Researcher: The target is a bacterial FHA protein, possibly just one domain of it. The site is a set of strands and their adjoining loops, and the binder is a nanobody, numbered sequentially rather than by an antibody scheme.

Target sequence: MVLSKVVTTIGKPGVAVASITKRHQGHVLAHVEGPDRPLLNGTPMGESPVPLKHGDRITLAGTEMQFEQG

Starting nanobody: QVQLVESGGGPVEAGGSLRLSCAASGRTFDIEAMAWFRQAPGKEREFLSVLFGEIPLTSIADSVKGRFTMSRDPAKITVYLQMNGLKPEDTAVYYCAAYEPRDGDVVQPPNVEYDWGQGTQVTVSS

The two are predicted to dock like this:
């Protein structure tokens, strides 16, 4: 089942699309496109990619997801 | 191609519990996410929960948070939906879904076109 993938793109085209990139030291969230910015822990993202931490909540196109990693 | 088979539905009394299973077979290596949805008569299909294969993201709909829990068997391409505290409002056909990326596709777990199972009926009596 497990496949190796460096970048996973999530969201809804035309609304809000984000990417999560696997890096050596963790995962990075970035806004890709759309008028609605992803919310990170309730705060709209800025222009720059941000590292994700265990327990972070990502809201994208009205759906809340939780990031859980050690 | 991916084939999804749901099981574990049936009649249950209000307050009871059920555990639904979804076994994936076929070309499962490309599955990036698996999800549960339900559809009550006369209503639109409702997103319940999603698990991703490659990244540690989870989601569960507010309407069932605290009562339903999605999990997977790490040794198999099988996901589960544990449903506790069932109410007559939970009566629906429950669908397993899998997302396989196609070239250039964006993964949209609650809003993407999934490959769907045939569904399993859950009927909660009062």

Modeller: All structures and binding outcomes here are computed predictions, not measurements. Initially, the nanobody's CDR2 pairs its backbone with target Q66 and E68, while CDR3 pairs with target T9 and G11. Each round makes replacements in the baseline, the best nanobody so far.

Researcher: Binder E32 forms a salt bridge with target K5, and T58 shares a backbone hydrogen bond with target Q66. What happens to binding with E32Y+T58N?

Modeller: Predicted binding stays about level, so the baseline stands. Y32 rests against target T8, N58 keeps the pairing and adds a bond to the Q66 backbone, and binder E54 bonds to target K5's backbone. These gains may offset the lost salt bridge.

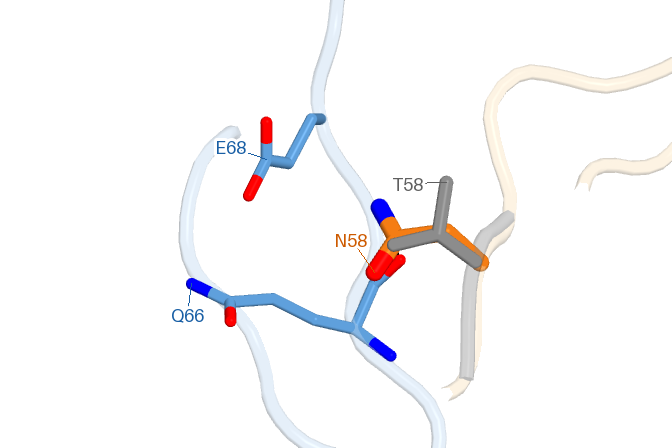
T58N beside target Q66 and E68, with the old side chain gray, the new one orange and target residues blue. Only one of the repeated predictions is pictured each time, with dashes for its possible hydrogen bonds; some don't hold up in repeat predictions, and the text doesn't count them.

Researcher: L57 nestles against target I20, M65 and F67, while P101 in CDR3 grazes target K5. How does L57A+P101E compare with the baseline?

Modeller: It falls short in predicted affinity and is dropped. No reliable pose emerges, so the new contacts are unknown. Alanine is plausibly too short to cover that hydrophobic patch, though P101E may contribute.

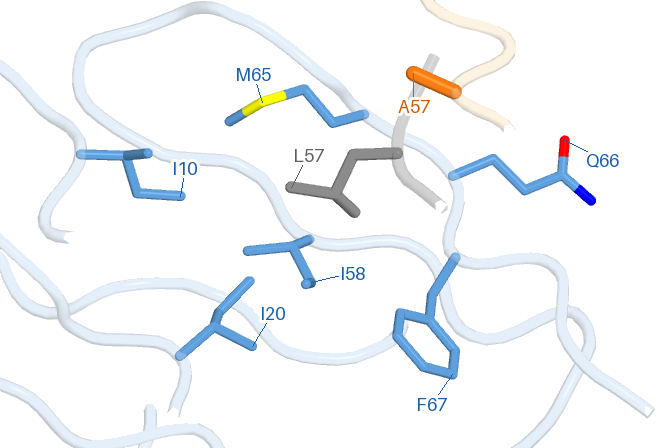
L57A, superimposed on the earlier design's pose, with target I10, I20, I58, M65, Q66 and F67.

Researcher: E54 in CDR2 only brushes target V2, L3, S4 and K5. Can I use E54S without losing binding?

Modeller: Yes, binding is predicted to improve greatly, and this becomes the baseline. S54 hydrogen-bonds to the backbone of target V2 and K5 and lies against L3 and K5. In CDR1, T28 now pairs with target M1, while I31 touches M1 and pairs with V2. A small polar side chain probably lets the target's N-terminal segment settle against both loops.

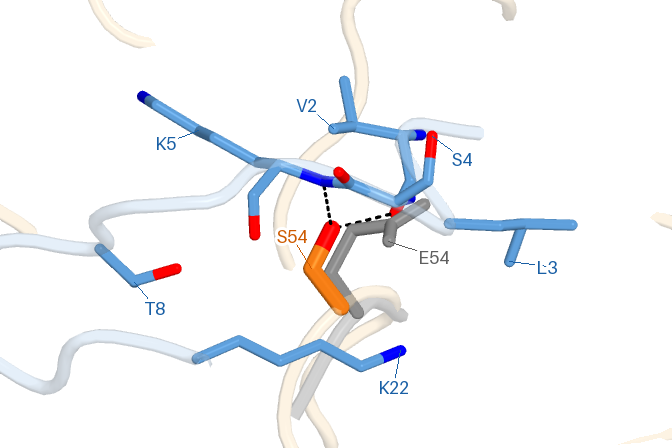
E54S with target V2, L3, S4, K5, T8 and K22.

Researcher: Back at L57, on target I20, M65 and F67, does L57I leave binding better or worse?

Modeller: Neither; modelled binding looks about equal, and leucine stays. Isoleucine reaches the same residues, suggesting that the patch accepts different branching in a hydrophobic side chain of this size.

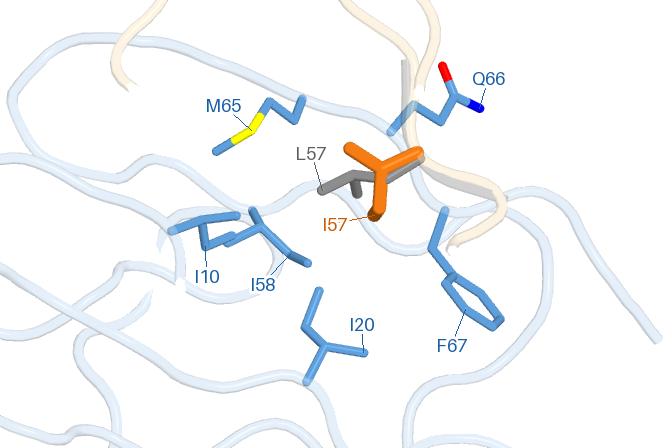
L57I among target I10, I20, I58, M65, Q66 and F67.

Researcher: S59 bonds to the backbone of target E64 and touches M65. Is S59F a stronger binder, a weaker binder or no change?

Modeller: No real change is predicted, so serine stays. The ring gives up the hydrogen bond and lies against target T63 and M65, perhaps trading polar contact for packing of similar worth.

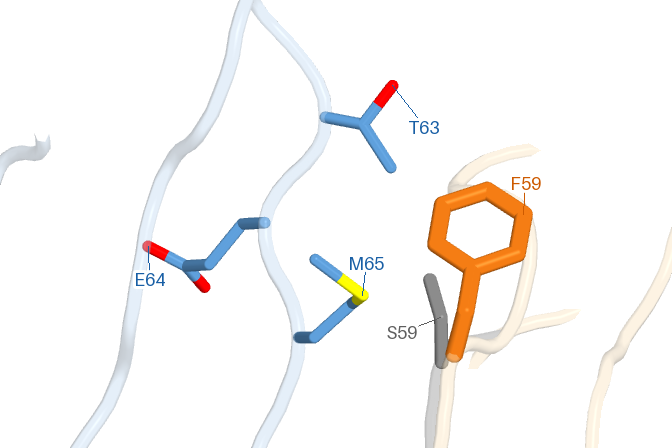
S59F beside target T63, E64 and M65.

Researcher: F29 skims target M1 and V2, and S54 bonds to target V2 and K5. In CDR3, P109 grazes target T63 and N111 has no lasting contact. What happens with F29V+S54K+P109Y+N111G?

Modeller: Binding is expected to deteriorate, so none is kept. Y109 bonds to target T63 and contacts M65, and binder V106 reaches target V17. However, K54 only brushes target V6 and T8, V29 and G111 make no stable contact, and binder T28 and I31 release the N-terminus. Losing serine is a likely cause, though it is not isolated here.

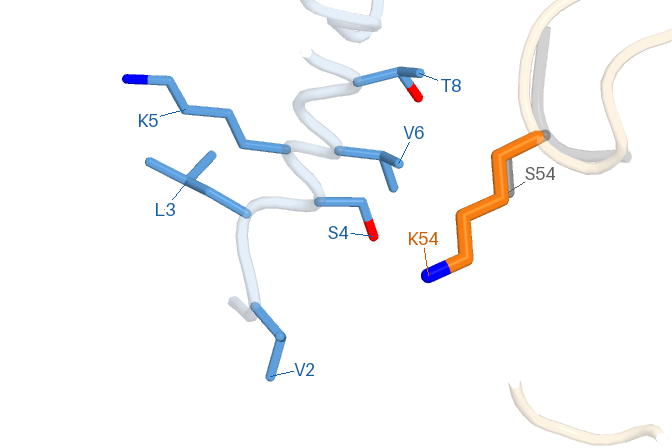
S54K with target V2 through V6 and T8.

Researcher: F52 leans on target I10. P56 fits against target H27, F67, E68 and Q69, pairing with the E68 backbone. How does F52Y+P56D compare with the baseline?

Modeller: It falls far short in predicted affinity and is discarded, with no dependable pose to inspect. Aspartate would put negative charge near target E68, and tyrosine a hydroxyl near hydrophobic I10. Either could be costly.

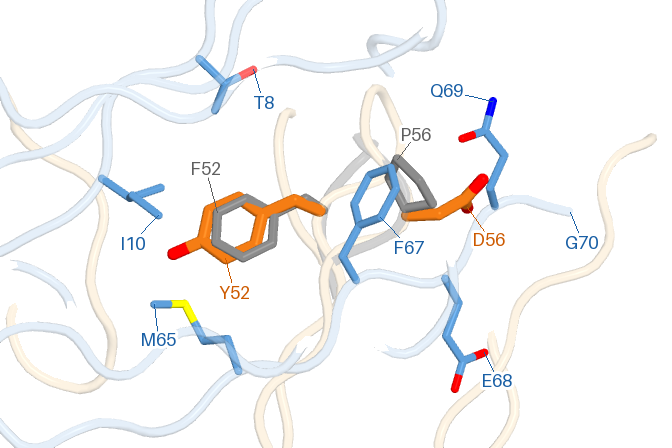
P56D and F52Y with target T8, I10, M65 and F67 through G70.

Researcher: T58 pairs with target Q66 through its backbone. Can I use T58H without losing binding?

Modeller: Yes, binding is expected to hold steady, though the baseline keeps threonine. H58 preserves the pairing and adds contact with target Q66 and E68. The backbone bond seems to matter more than extra packing here.

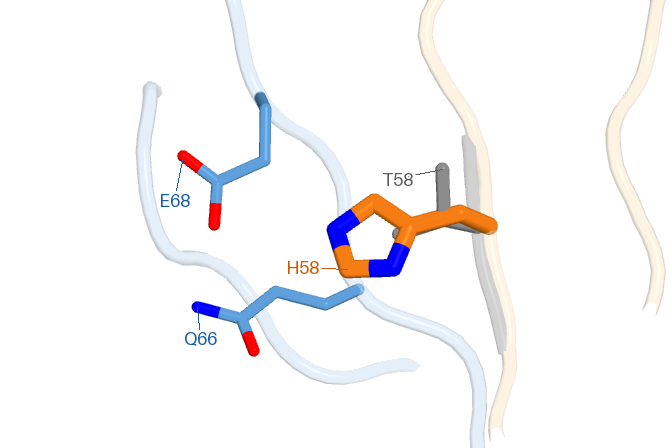
T58H beside target Q66 and E68.

Researcher: At that same threonine opposite target Q66, does T58D leave binding better or worse?

Modeller: Worse, by prediction, so T58 stays. The pairing survives, but D58 sits near the negative charge of target E68, and binder S54 loses bonds to target V2 and K5. Since asparagine and histidine are tolerated, repulsion is the likely explanation.

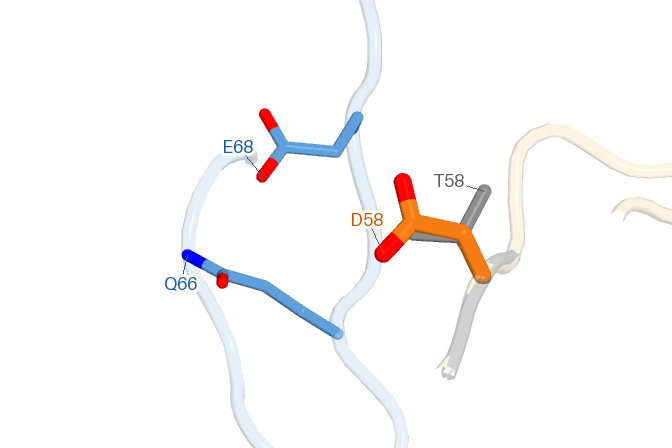
T58D beside target Q66 and E68.

Researcher: S54 bonds to the backbone of target V2 and K5. Would you class S54M as stronger, weaker or unchanged?

Modeller: A much weaker predicted binder, and it is set aside. Methionine lies along target V2 through K5 but makes none of serine's hydrogen bonds. Greasy contact apparently cannot substitute for a close polar fit to this backbone.

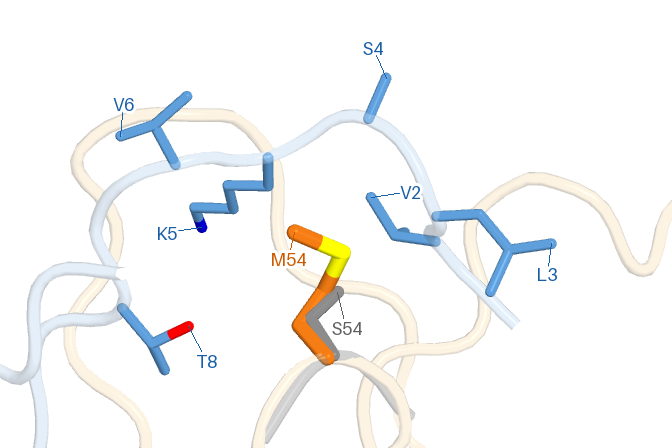
S54M with target V2 through V6 and T8.

Researcher: L51 just reaches target M1, and L57 covers target I20, M65 and F67. What happens with L51K+L57P?

Modeller: Predicted binding deteriorates sharply, and the baseline stands. There is no trustworthy pose. Proline could distort the paired CDR2 stretch and uncover the hydrophobic patch, while lysine might disturb the loop's base; their effects cannot be separated.

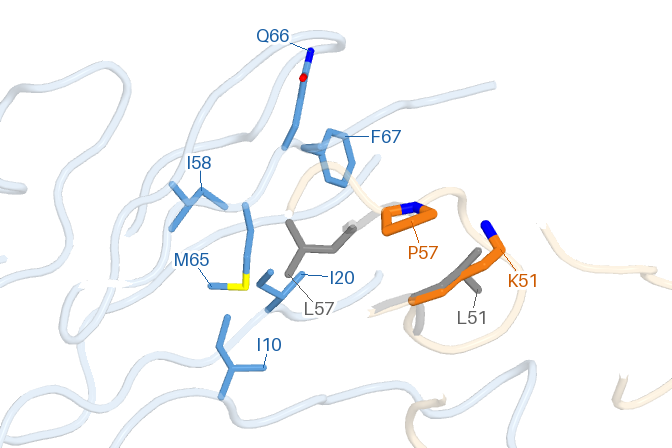
L57P and L51K, superimposed on the earlier design's pose, with target I10, I20, I58, M65, Q66 and F67.

Researcher: G53 lightly touches target M1, V2 and L3, while Q108 rests on target G11 and K12. How does G53W+Q108D compare with the baseline?

Modeller: It outperforms it in predicted affinity, and both replacements carry forward. W53 presses on target V2, while D108 only skims target G11 and K12. CDR1 rearranges: F29 pairs with and lies against target L3, T28 bonds differently to target M1, and I31 loses its M1 contact and V2 pairing. The altered hold on the N-terminus may explain the gain, but so might aspartate's charge near K12.

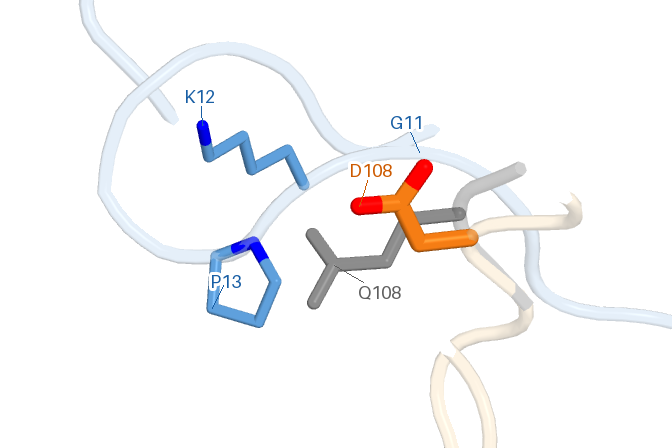
Q108D beside target G11, K12 and P13.

Researcher: W53 contacts target V2, and S54 now bonds to the backbone of target L3 and K5. Does reverting them with W53G+S54E leave binding better or worse?

Modeller: Worse in the prediction, so W53 and S54 stay. G53 has no persistent contact, E54 merely grazes target K22, and CDR1 loses bonds to target M1 and L3. This fits the idea that these CDR2 positions help seat the N-terminus.

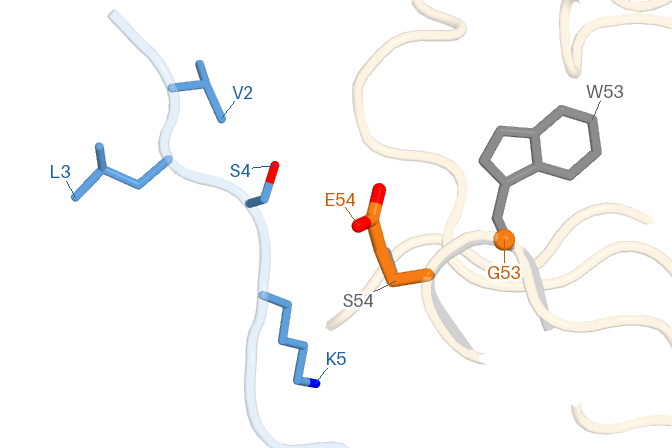
S54E and W53G with target V2, L3, S4 and K5.

Researcher: F29 pairs with target M1 and L3, I31 touches target V2, L57 covers target I20, M65 and F67, and D105 brushes target T9. Is F29Y+I31E+L57I+D105N stronger, weaker or unchanged?

Modeller: Far weaker as modelled, and nothing is kept. Y29 and E31 disengage, and binder T28 and S54 lose bonds to target M1 and L3, respectively. I57 and N105 keep their predecessors' contacts. Since L57I alone is about neutral, suspicion falls on the more polar CDR1 residues, which may suit the hydrophobic N-terminus poorly.

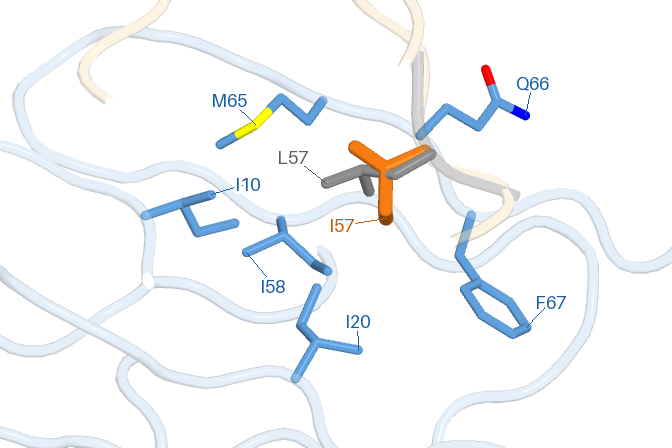
L57I with target I10, I20, I58, M65, Q66 and F67.

Researcher: P56 sits against target H27, F67, E68 and Q69. Can I use P56I without losing binding?

Modeller: No, predicted binding drops steeply, so proline stays. I56 keeps its backbone bond and packing with target E68 but loses the others. Binder S59 and P109 also leave target M65, and binder I77 leaves target M1. Proline's compact ring and constrained backbone probably provide a fit that hydrophobicity alone cannot.

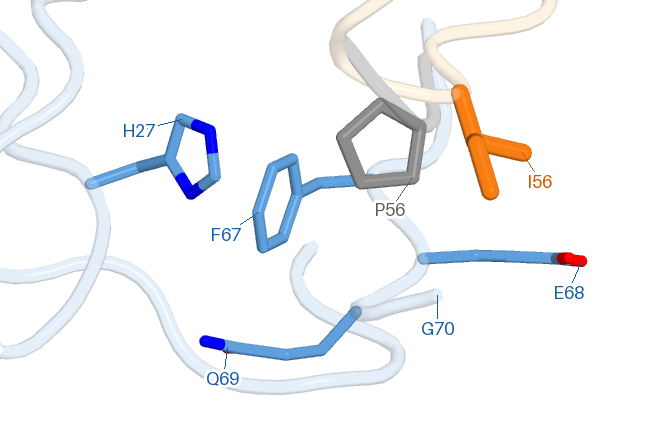
P56I with target H27, F67, E68, Q69 and G70.

Researcher: I31 rests on target V2. What happens with I31L?

Modeller: Computed binding stays about level, and the baseline is unchanged. Leucine also contacts V2, although binder S54 loses its bond to target L3. Similar size and chemistry probably make the exchange tolerable.

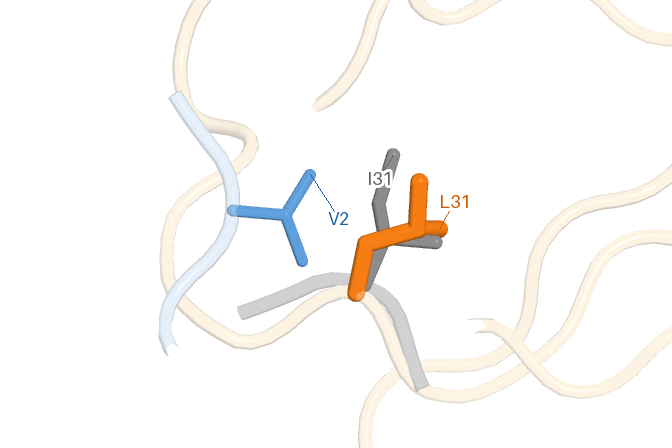
I31L beside target V2.

Researcher: I31 touches target V2, while Y99, P110 and N111 in CDR3 have no consistent contact. How does I31L+Y99R+P110K+N111T compare with the baseline?

Modeller: It outperforms it in predicted affinity and becomes the baseline. K110 lies against target T63, while L31, R99 and T111 make no lasting contact. Binder T28 loses its bond to target M1, and F29 releases target L3. Lysine's reach may help, but no replacement can be credited alone, and the contacts do not fully explain the gain.

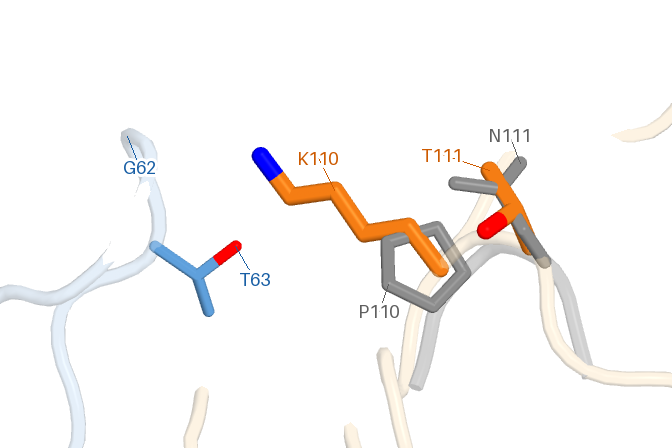
P110K and N111T with target G62 and T63.

Researcher: Which design is best overall?

Modeller: The one carrying I31L+G53W+S54 from E54S, together with Y99R+Q108D+P110K+N111T. It is predicted to bind far better than the start, with a confidently modelled interface.

Final nanobody: QVQLVESGGGPVEAGGSLRLSCAASGRTFDLEAMAWFRQAPGKEREFLSVLFWSIPLTSIADSVKGRFTMSRDPAKITVYLQMNGLKPEDTAVYYCAAREPRDGDVVDPKTVEYDWGQGTQVTVSS

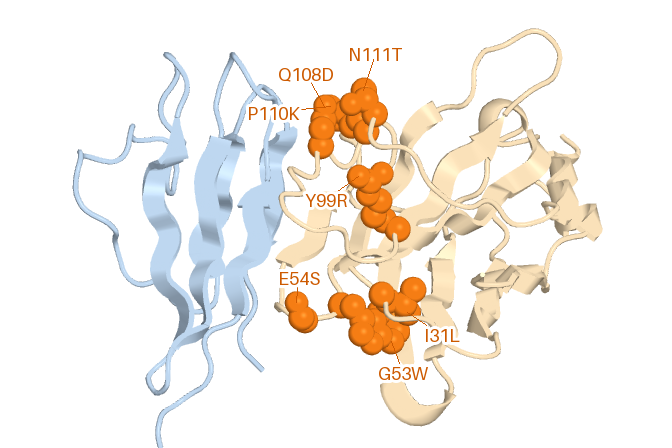
The whole final complex, with the target pale blue, the binder pale orange and side chains that differ from the start as orange spheres.

Researcher: What does this target want from a binder?

Modeller: The predictions favor backbone pairing supported by hydrophobic side chains. In CDR2, P56 and T58 pair with target E68 and Q66, while F52, I55 and L57 cover a surface including target I10, I20, M65 and F67. Proline is preferred at 56, and leucine or isoleucine at 57. Position 58 accepts threonine, asparagine or histidine, and 59 serine or phenylalanine.

In CDR3, V107 pairs with target T9 and G11, and V106 fits against target residues including I10, P13 and V17. D108 and K110 touch target K12 and T63, though neither is tested alone. Framework K65 adds a salt bridge to target E64.

Serine is favored at 54 over the longer side chains tried. Its apparent role at the target's N-terminus deserves caution, because that segment is not among the final design's steady contacts. The predictions argue against bulk at 54, replacing P56 and negative charge at 58, and, less certainly, against alanine or proline at 57 and more polar residues at 29 and 31.